User: The target is a GAF domain-containing protein from Actinomycetota.

Target sequence: MMHPALVEAAEAVRRDLSAATYDQVVDAAVQQRSWWLREWEAGAPYVLGLLAQDVQEAVHVDDPTWPLCIETSCPAVLSHALVVEPDLGADPFWTCHRTGLPVAAVGSLSG

Starting binder sequence: SEDEAVRLFRELEELFLYYSEDEILEYIEREYGGDEESYELLQPIFRIISRFSDQFKARVRRRLARRQ

Here is the predicted structure of the unmutated complex.
């Protein structure tokens, strides 16, 4: 039985991807984080941010700008990806690294 | 506390970039051997980080570069 926090994290990341073409990427990352939670149950609050980063790194092989920064105050000239902040913490956000401003909670990128 | 667990996790992550597992175990014993609460937190954290791949080490290095 998969840990409830990991189920919720996987659902959140799939929502942000919006594409079935990356389901196998999510599944692979879930397997890795299942191992993480077996080693450290108390780490469950951090798995959402870690899973999002695992998936982002795999997506970046094909599309290095995902998820695209739509922060209106961003001064960047070239398209760039948002980053997960905090990278180890309970309430991760997709954040523009140029402005430091959060764009959306992980799992809420499409609204 | 969760803040303390995160702090200890990040400390070990940094050590694993520069030192061998044996050196880190000696460090943990020297610095935390008399602090049972911290030592108990460090055991699972050590096991997790010791399984790091090069890919995860690169993530840690990028994080540290951003915090400068």
């Amino acid at each position: 039985m998969m840990h409830p926090a990991l189920v919720e994290a996987a659902e959140a990341v799939r929502r942000d991807l919006s594409a079935a073409t990356y389901d196998q990427v999510v599944d692979a990352a879930v397997q890795q984080r299942s191992w993480w939670l077996r080693e450290w149950e108390a780490g469950a609050p951090y798995v959402l941010g870690l899973l999002a980063q695992d998936v982002q790194e795999a997506v970046h092989v094909d599309d290095p700008t995902w998820p695209l920064c739509i922060e209106t105050s961003c001064p960047a000239v070239l398209s760039h990806a948002l980053v997960v902040e905090p990278d180890l913490g309970a309430d991760p956000f997709w954040t523009c690294h140029r402005t430091g401003l959060p764009v959306a909670a992980v799992g809420s990128l499409s609204g | 506390s969760e803040d303390e667990a995160v702090r200890l996790f990040r400390e070990l992550e940094e050590l694993f970039l520069y030192y061998s597992e044996d050196e880190i175990l000696e460090y943990i014993e020297r610095e935390y051997g008399g602090d049972e609460e911290s030592y108990e937190l460090l055991q699972p954290i050590f096991r997790i980080i010791s399984r790091f791949s090069d890919q995860f080490k690169a993530r840690v290095r990028r994080r540290l570069a951003r915090r400068q």

None of these binders has been made or tested, so all structures and binding effects are predictions.

Is it true that R59K in the binder would leave binding unaffected?

Model: No, predicted binding drops. R59, in binder helix 4, lies against target Q53 and forms salt bridges with target D54 and E57, despite the target's positive R33 nearby. With lysine, no reliable complex emerges. Charge alone seems insufficient, perhaps because arginine's broad guanidinium group spans both acids better. R59 stays.

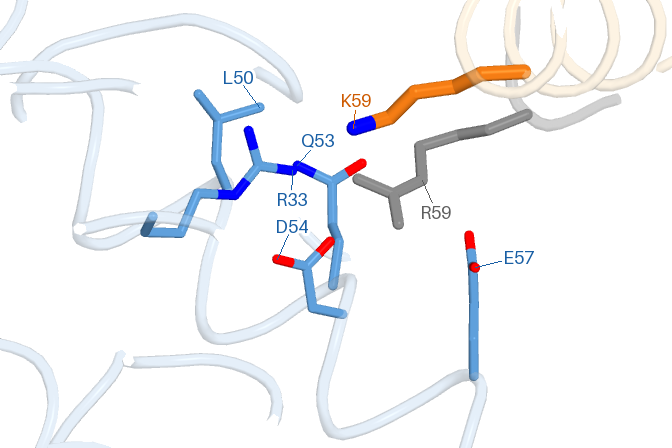
R59K near target R33, L50, Q53, D54 and E57, with the old side chain gray, the new one orange and target residues blue. Here and below, any dashes link polar atoms that lie close in one sampled model; the description keeps to bonds found in a majority of the models.

User: Does R51F favour binding or disfavour it?

Model: It disfavours binding in the prediction. R51, in binder helix 3, rests on target W35. Phenylalanine could in principle stack there, but the variant's placement is too uncertain for contacts to explain the loss. The parent sequence, meaning the best design so far, is unchanged.

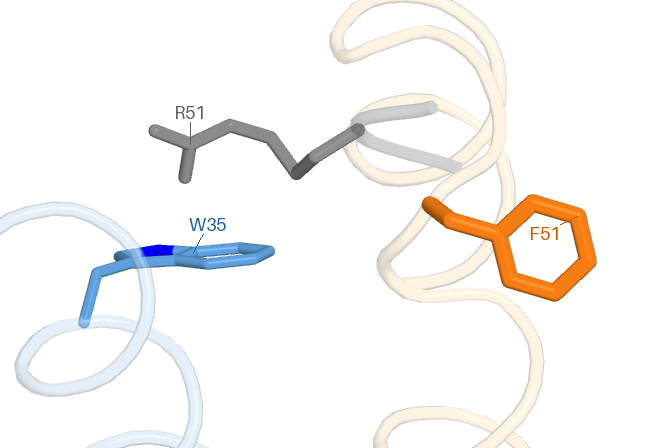
R51F, laid onto the parent's pose, beside target W35.

User: My colleague thinks the variant with I45V, R51L and R62Y binds more poorly than the parent sequence. Is that true?

Model: Yes, it is predicted to bind more poorly. In the parent, binder I45 makes no steady target contact, R51 touches target W35, and R62 in helix 4 pairs with target E57. The variant has no dependable binding mode. Removing that salt bridge may matter, but the three effects cannot be separated. None of the substitutions is kept.

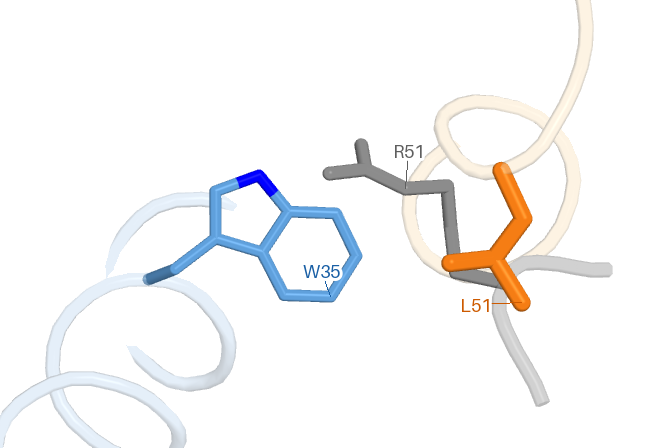
R51L beside target W35.

User: Classify the effect of P44I on affinity: enhancing, neutral or detrimental?

Model: Enhancing, by a large predicted margin. In binder helix 3, both proline and isoleucine sit against target W40. Isoleucine offers more hydrophobic surface and restores a backbone NH, so it may cover the ring better and steady the helix.

Binder L41 now reaches target W40 too, and binder F52 meets target Q32 and W35. Meanwhile, binder F56 leaves target Q32 and D54, and binder R63 loses its packing against target D87 while keeping the salt bridge. P44I enters the parent sequence.

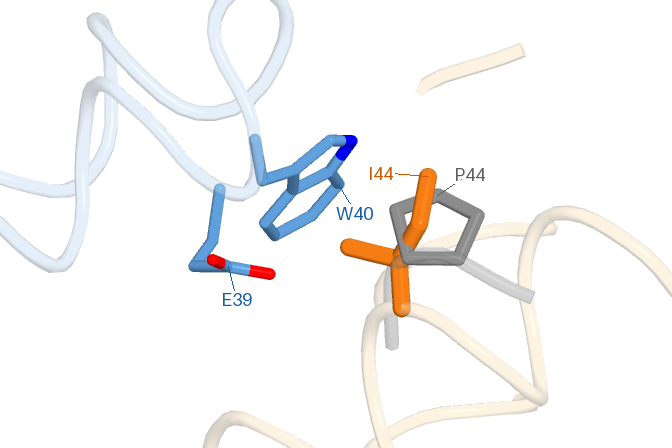
P44I beside target E39 and W40.

User: Up, down or flat: how do R51W, R59S and R63N together affect binding?

Model: Sharply down, as modelled. This step removes binder arginines that contact target W35 (R51), D54 and E57 (R59), and D87 (R63), and no convincing complex remains. Short, neutral serine and asparagine cannot replace the salt bridges, a plausible cause, though tryptophan may contribute. All three arginines stay.

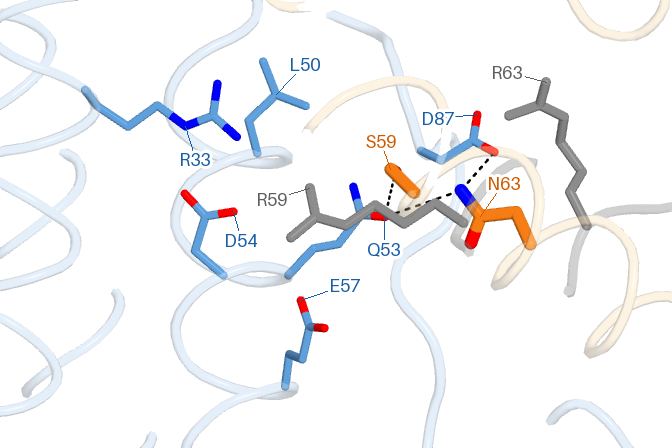
R59S and R63N with target R33, L50, Q53, D54, E57 and D87.

User: Does the I45F variant hold on to the target more tightly?

Model: Seemingly not; its predicted grip loosens greatly. Binder I45, in helix 3, has no consistent target partner, and the variant cannot be placed reliably, so contacts offer no explanation. A bulky ring might disturb the binder's own packing. I45 is retained.

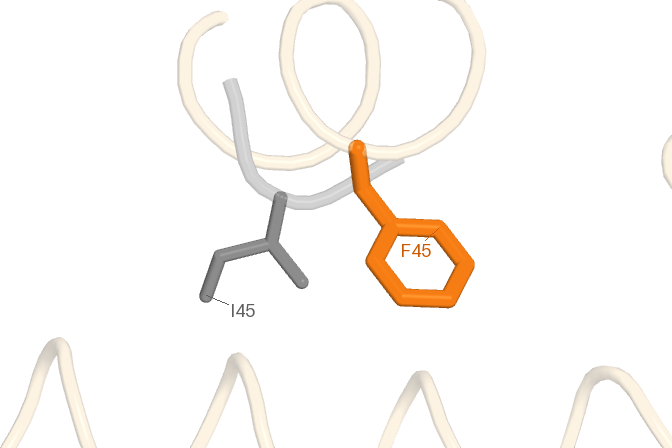
I45F, with no target residue close enough to be drawn.

User: Would A5L leave binding unaffected?

Model: No, computed binding falls steeply. A5, in binder helix 1, sets its methyl group against target W40, which binder L41 and I44 also touch. The leucine variant finds no clear docking position, suggesting that this spot has room only for a small side chain. A5 stays.

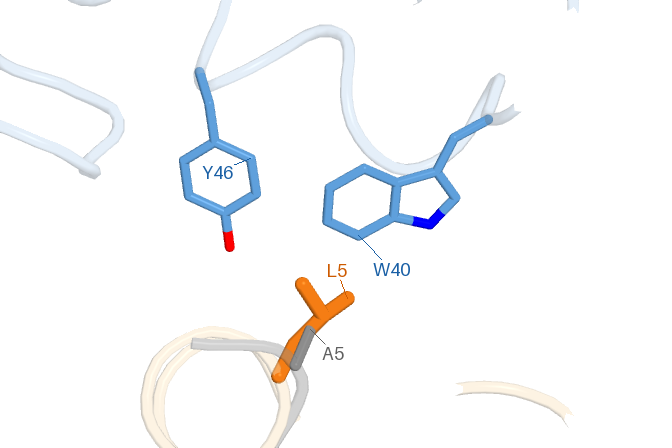
A5L beside target W40 and Y46.

User: Does combining I44P, R51Y and Q55H favour binding or disfavour it?

Model: It strongly disfavours predicted binding. Binder I44 and R51 lie on target W40 and W35 respectively, while Q55 in binder helix 4 hydrogen-bonds to target R33 and D54. The variant's contacts are uncertain. Undoing the helpful P44I probably accounts for some of the loss, so the other substitutions cannot be judged individually. The parent sequence stands.

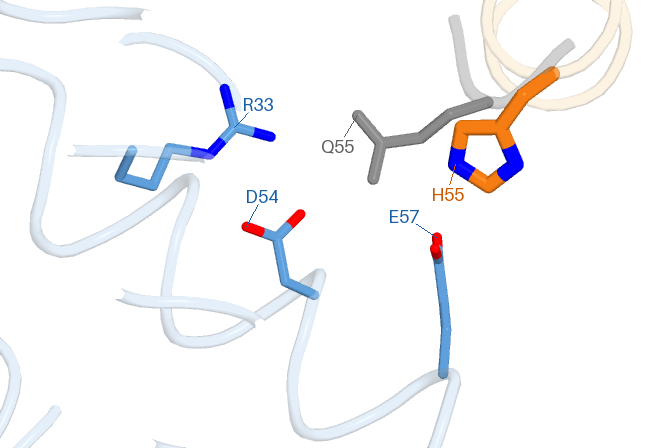
Q55H, laid onto the parent's pose, with target R33, D54 and E57.

User: My colleague expects R51F to weaken binding now that the parent sequence carries I44. What is your opinion?

Model: The prediction agrees: binding weakens. This time binder F51 does lie against target W35, as arginine does, and binder E2 gains packing against target Y46. Those contacts do not explain the decline, though position 51 may prefer a side chain with some polarity. R51F is set aside.

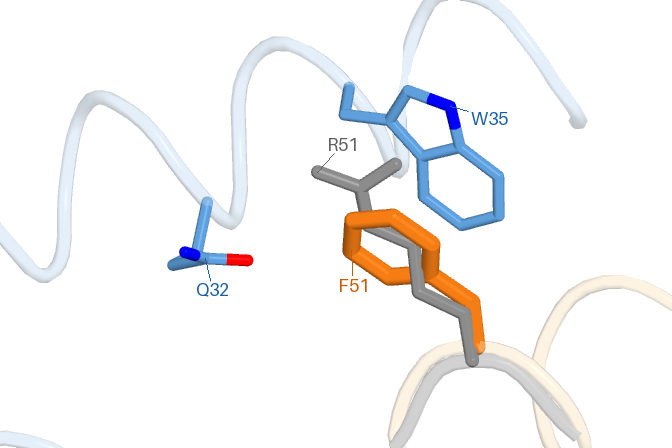
R51F beside target Q32 and W35.

User: Is E2F enhancing, neutral or detrimental for affinity?

Model: Detrimental, with a large predicted loss. E2, at the start of binder helix 1, has a backbone hydrogen bond with target Y46. Phenylalanine could in principle keep such a bond, yet the variant has no well-defined bound arrangement. Glutamate may help by stabilizing the helix's N-terminal end, as acidic residues often do. E2 remains.

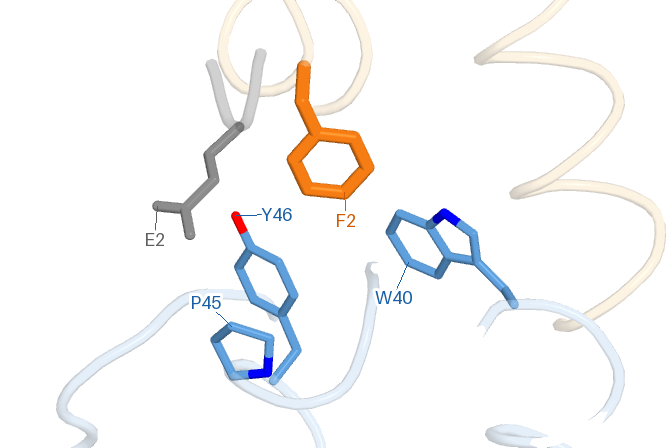
E2F near target W40, P45 and Y46.

User: Answer with up, down or flat: what do R51H, F52N and Y in place of F56 (F56Y) do to binding?

Model: Up, according to the prediction. Binder H51 keeps the contact with target W35. In the binder's loop, F52 lies against target Q32 and W35, whereas N52 only grazes Q32. In helix 4, F56 has no steady partner in the parent, but Y56 hydrogen-bonds to target R33.

Hydrogen-bonding side chains may suit this partly polar stretch of target helix better than phenylalanines, although no single substitution can take the credit. All three join the parent sequence.

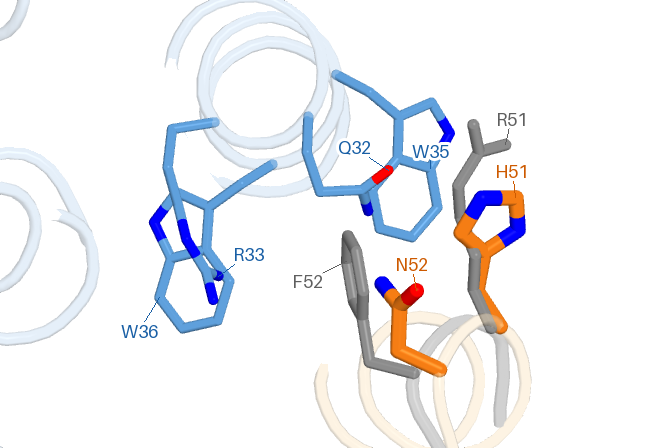
F52N and R51H with target Q32, R33, W35 and W36.

User: Does I48L give a tighter hold on the target?

Model: Seemingly yes; the modelled hold tightens. In binder helix 3, both side chains nestle among target W35, W36, E39 and W40. With the same partners, the gain presumably comes from shape: leucine branches farther from the backbone, which suits helices and may fit better between the tryptophans. L48 is carried forward.

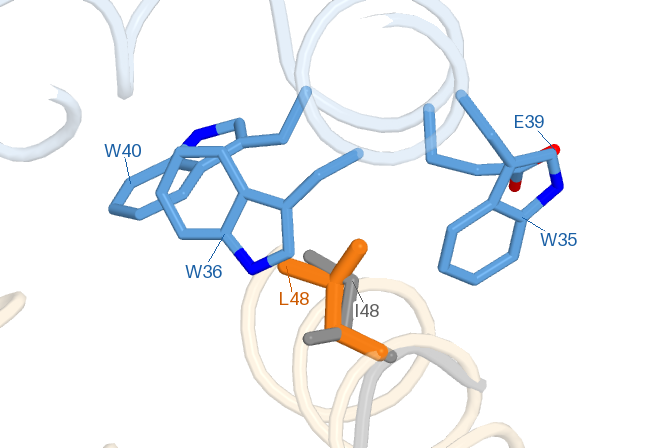
I48L among target W35, W36, E39 and W40.

User: Is it true that R10H would make no difference to binding?

Model: No, binding is expected to rise. In binder helix 1, R10's salt bridge to target D87 becomes a hydrogen bond from H10. Binder R63 regains packing against D87, while binder E13 comes near that same acid, a potentially repulsive pairing. The contacts are mixed, but the shorter histidine may let R63 settle closer. H10 joins the parent sequence.

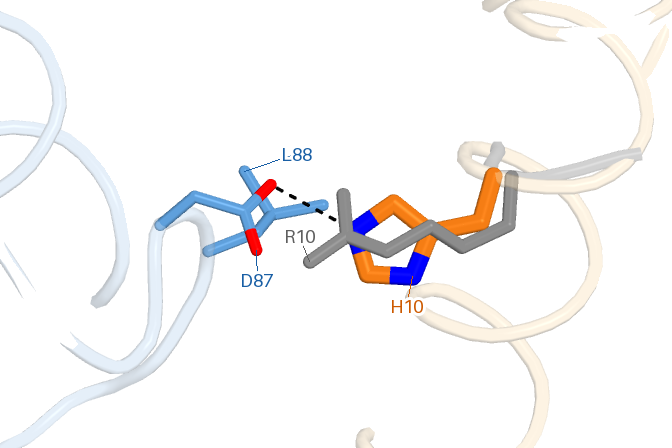
R10H beside target D87 and L88.

User: In this parent sequence, does R59K favour binding or disfavour it?

Model: It heavily disfavours computed binding. Binder K59 loses arginine's salt bridges to target D54 and E57 and its packing against target Q53 and E57, yet remains near the target's positive R33. Binder Q55 trades a hydrogen bond with target R33 for one with E57, and binder R63 loses packing against target D87. Lysine apparently keeps the repulsion without the compensating attraction, so R59 stays.

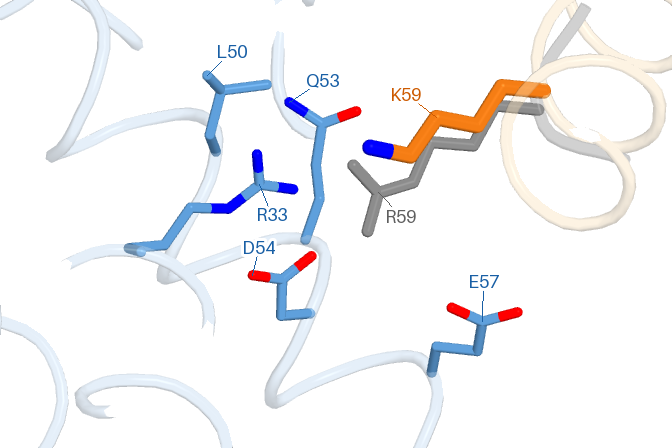
R59K with target R33, L50, Q53, D54 and E57.

User: Is my colleague justified in thinking that R59Q binds more poorly than the parent sequence?

Model: Yes, far more poorly in the prediction. Binder Q59 touches and hydrogen-bonds to target E57 and avoids the repulsion from target R33, but both salt bridges vanish, as does binder Q55's bond to R33. New packing of binder F9 on target W36 and binder R62 on target E57 evidently cannot compensate. Together with lysine, this suggests that both arginine's charge and its shape matter. R59 is kept.

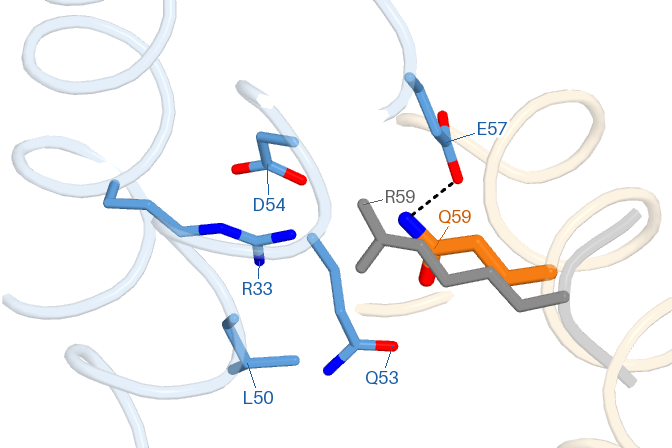
R59Q with target R33, L50, Q53, D54 and E57.

User: How would you classify L48Y: enhancing, neutral or detrimental?

Model: Severely detrimental to predicted affinity. Binder L48 fits among target W35, W36, E39 and W40, whereas the tyrosine variant yields no trustworthy complex. A site that accepts isoleucine and prefers leucine is probably too tight for a long, rigid ring with a polar tip. L48 stays.

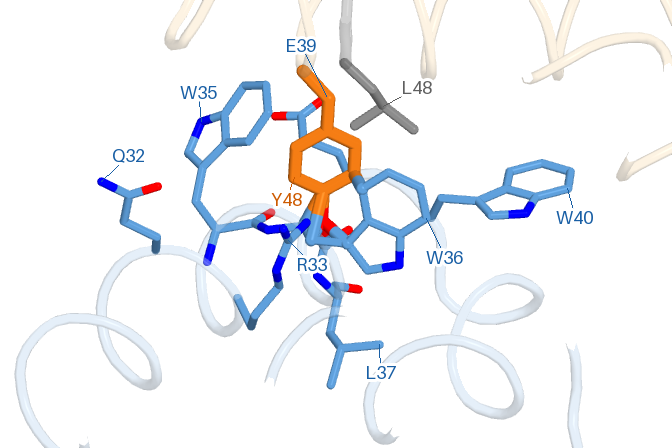
L48Y with target Q32, R33, W35, W36, L37, E39 and W40.

User: Which design is best overall, and what does this target want from a binder?

Model: The best carries R10H, P44I, I48L, R51H, F52N and F56Y, and is predicted to bind far better than the start.

Its sequence is: SEDEAVRLFHELEELFLYYSEDEILEYIEREYGGDEESYELLQIIFRLISHNSDQYKARVRRRLARRQ

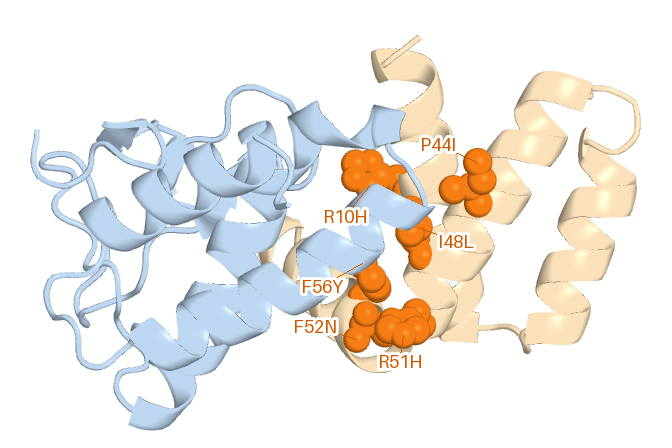
The final complex, with the target pale blue, the binder pale orange and side chains that differ from the start as orange spheres.

The predictions favour closely fitted aliphatic side chains on the target's tryptophans. Binder L48 sits among target W35, W36 and W40, while binder I44, L41 and a small A5 surround W40. Binder V6 and F9 extend the hydrophobic contact to target L88.

Around that patch, they favour arginines facing the target's acids: binder R59 with D54 and E57 has the clearest support, accompanied by R47 with E39, R62 with E57, and R63 with D87. Not every salt bridge is needed, since histidine is preferred at binder position 10, also facing D87. Polar side chains complete the final model, with binder H51 and N52 hydrogen-bonding to target Q32, binder Q55 to target R33 and D54, and binder Y56 to target R33 and W36, though their separate contributions are unknown.

In the binder, the predictions argue against proline at 44, leucine at 5, lysine or glutamine at 59, phenylalanine at 2, 45 or 51, and tyrosine at 48. Although this target surface is rich in aromatic rings, it appears to reward a close fit more than added bulk.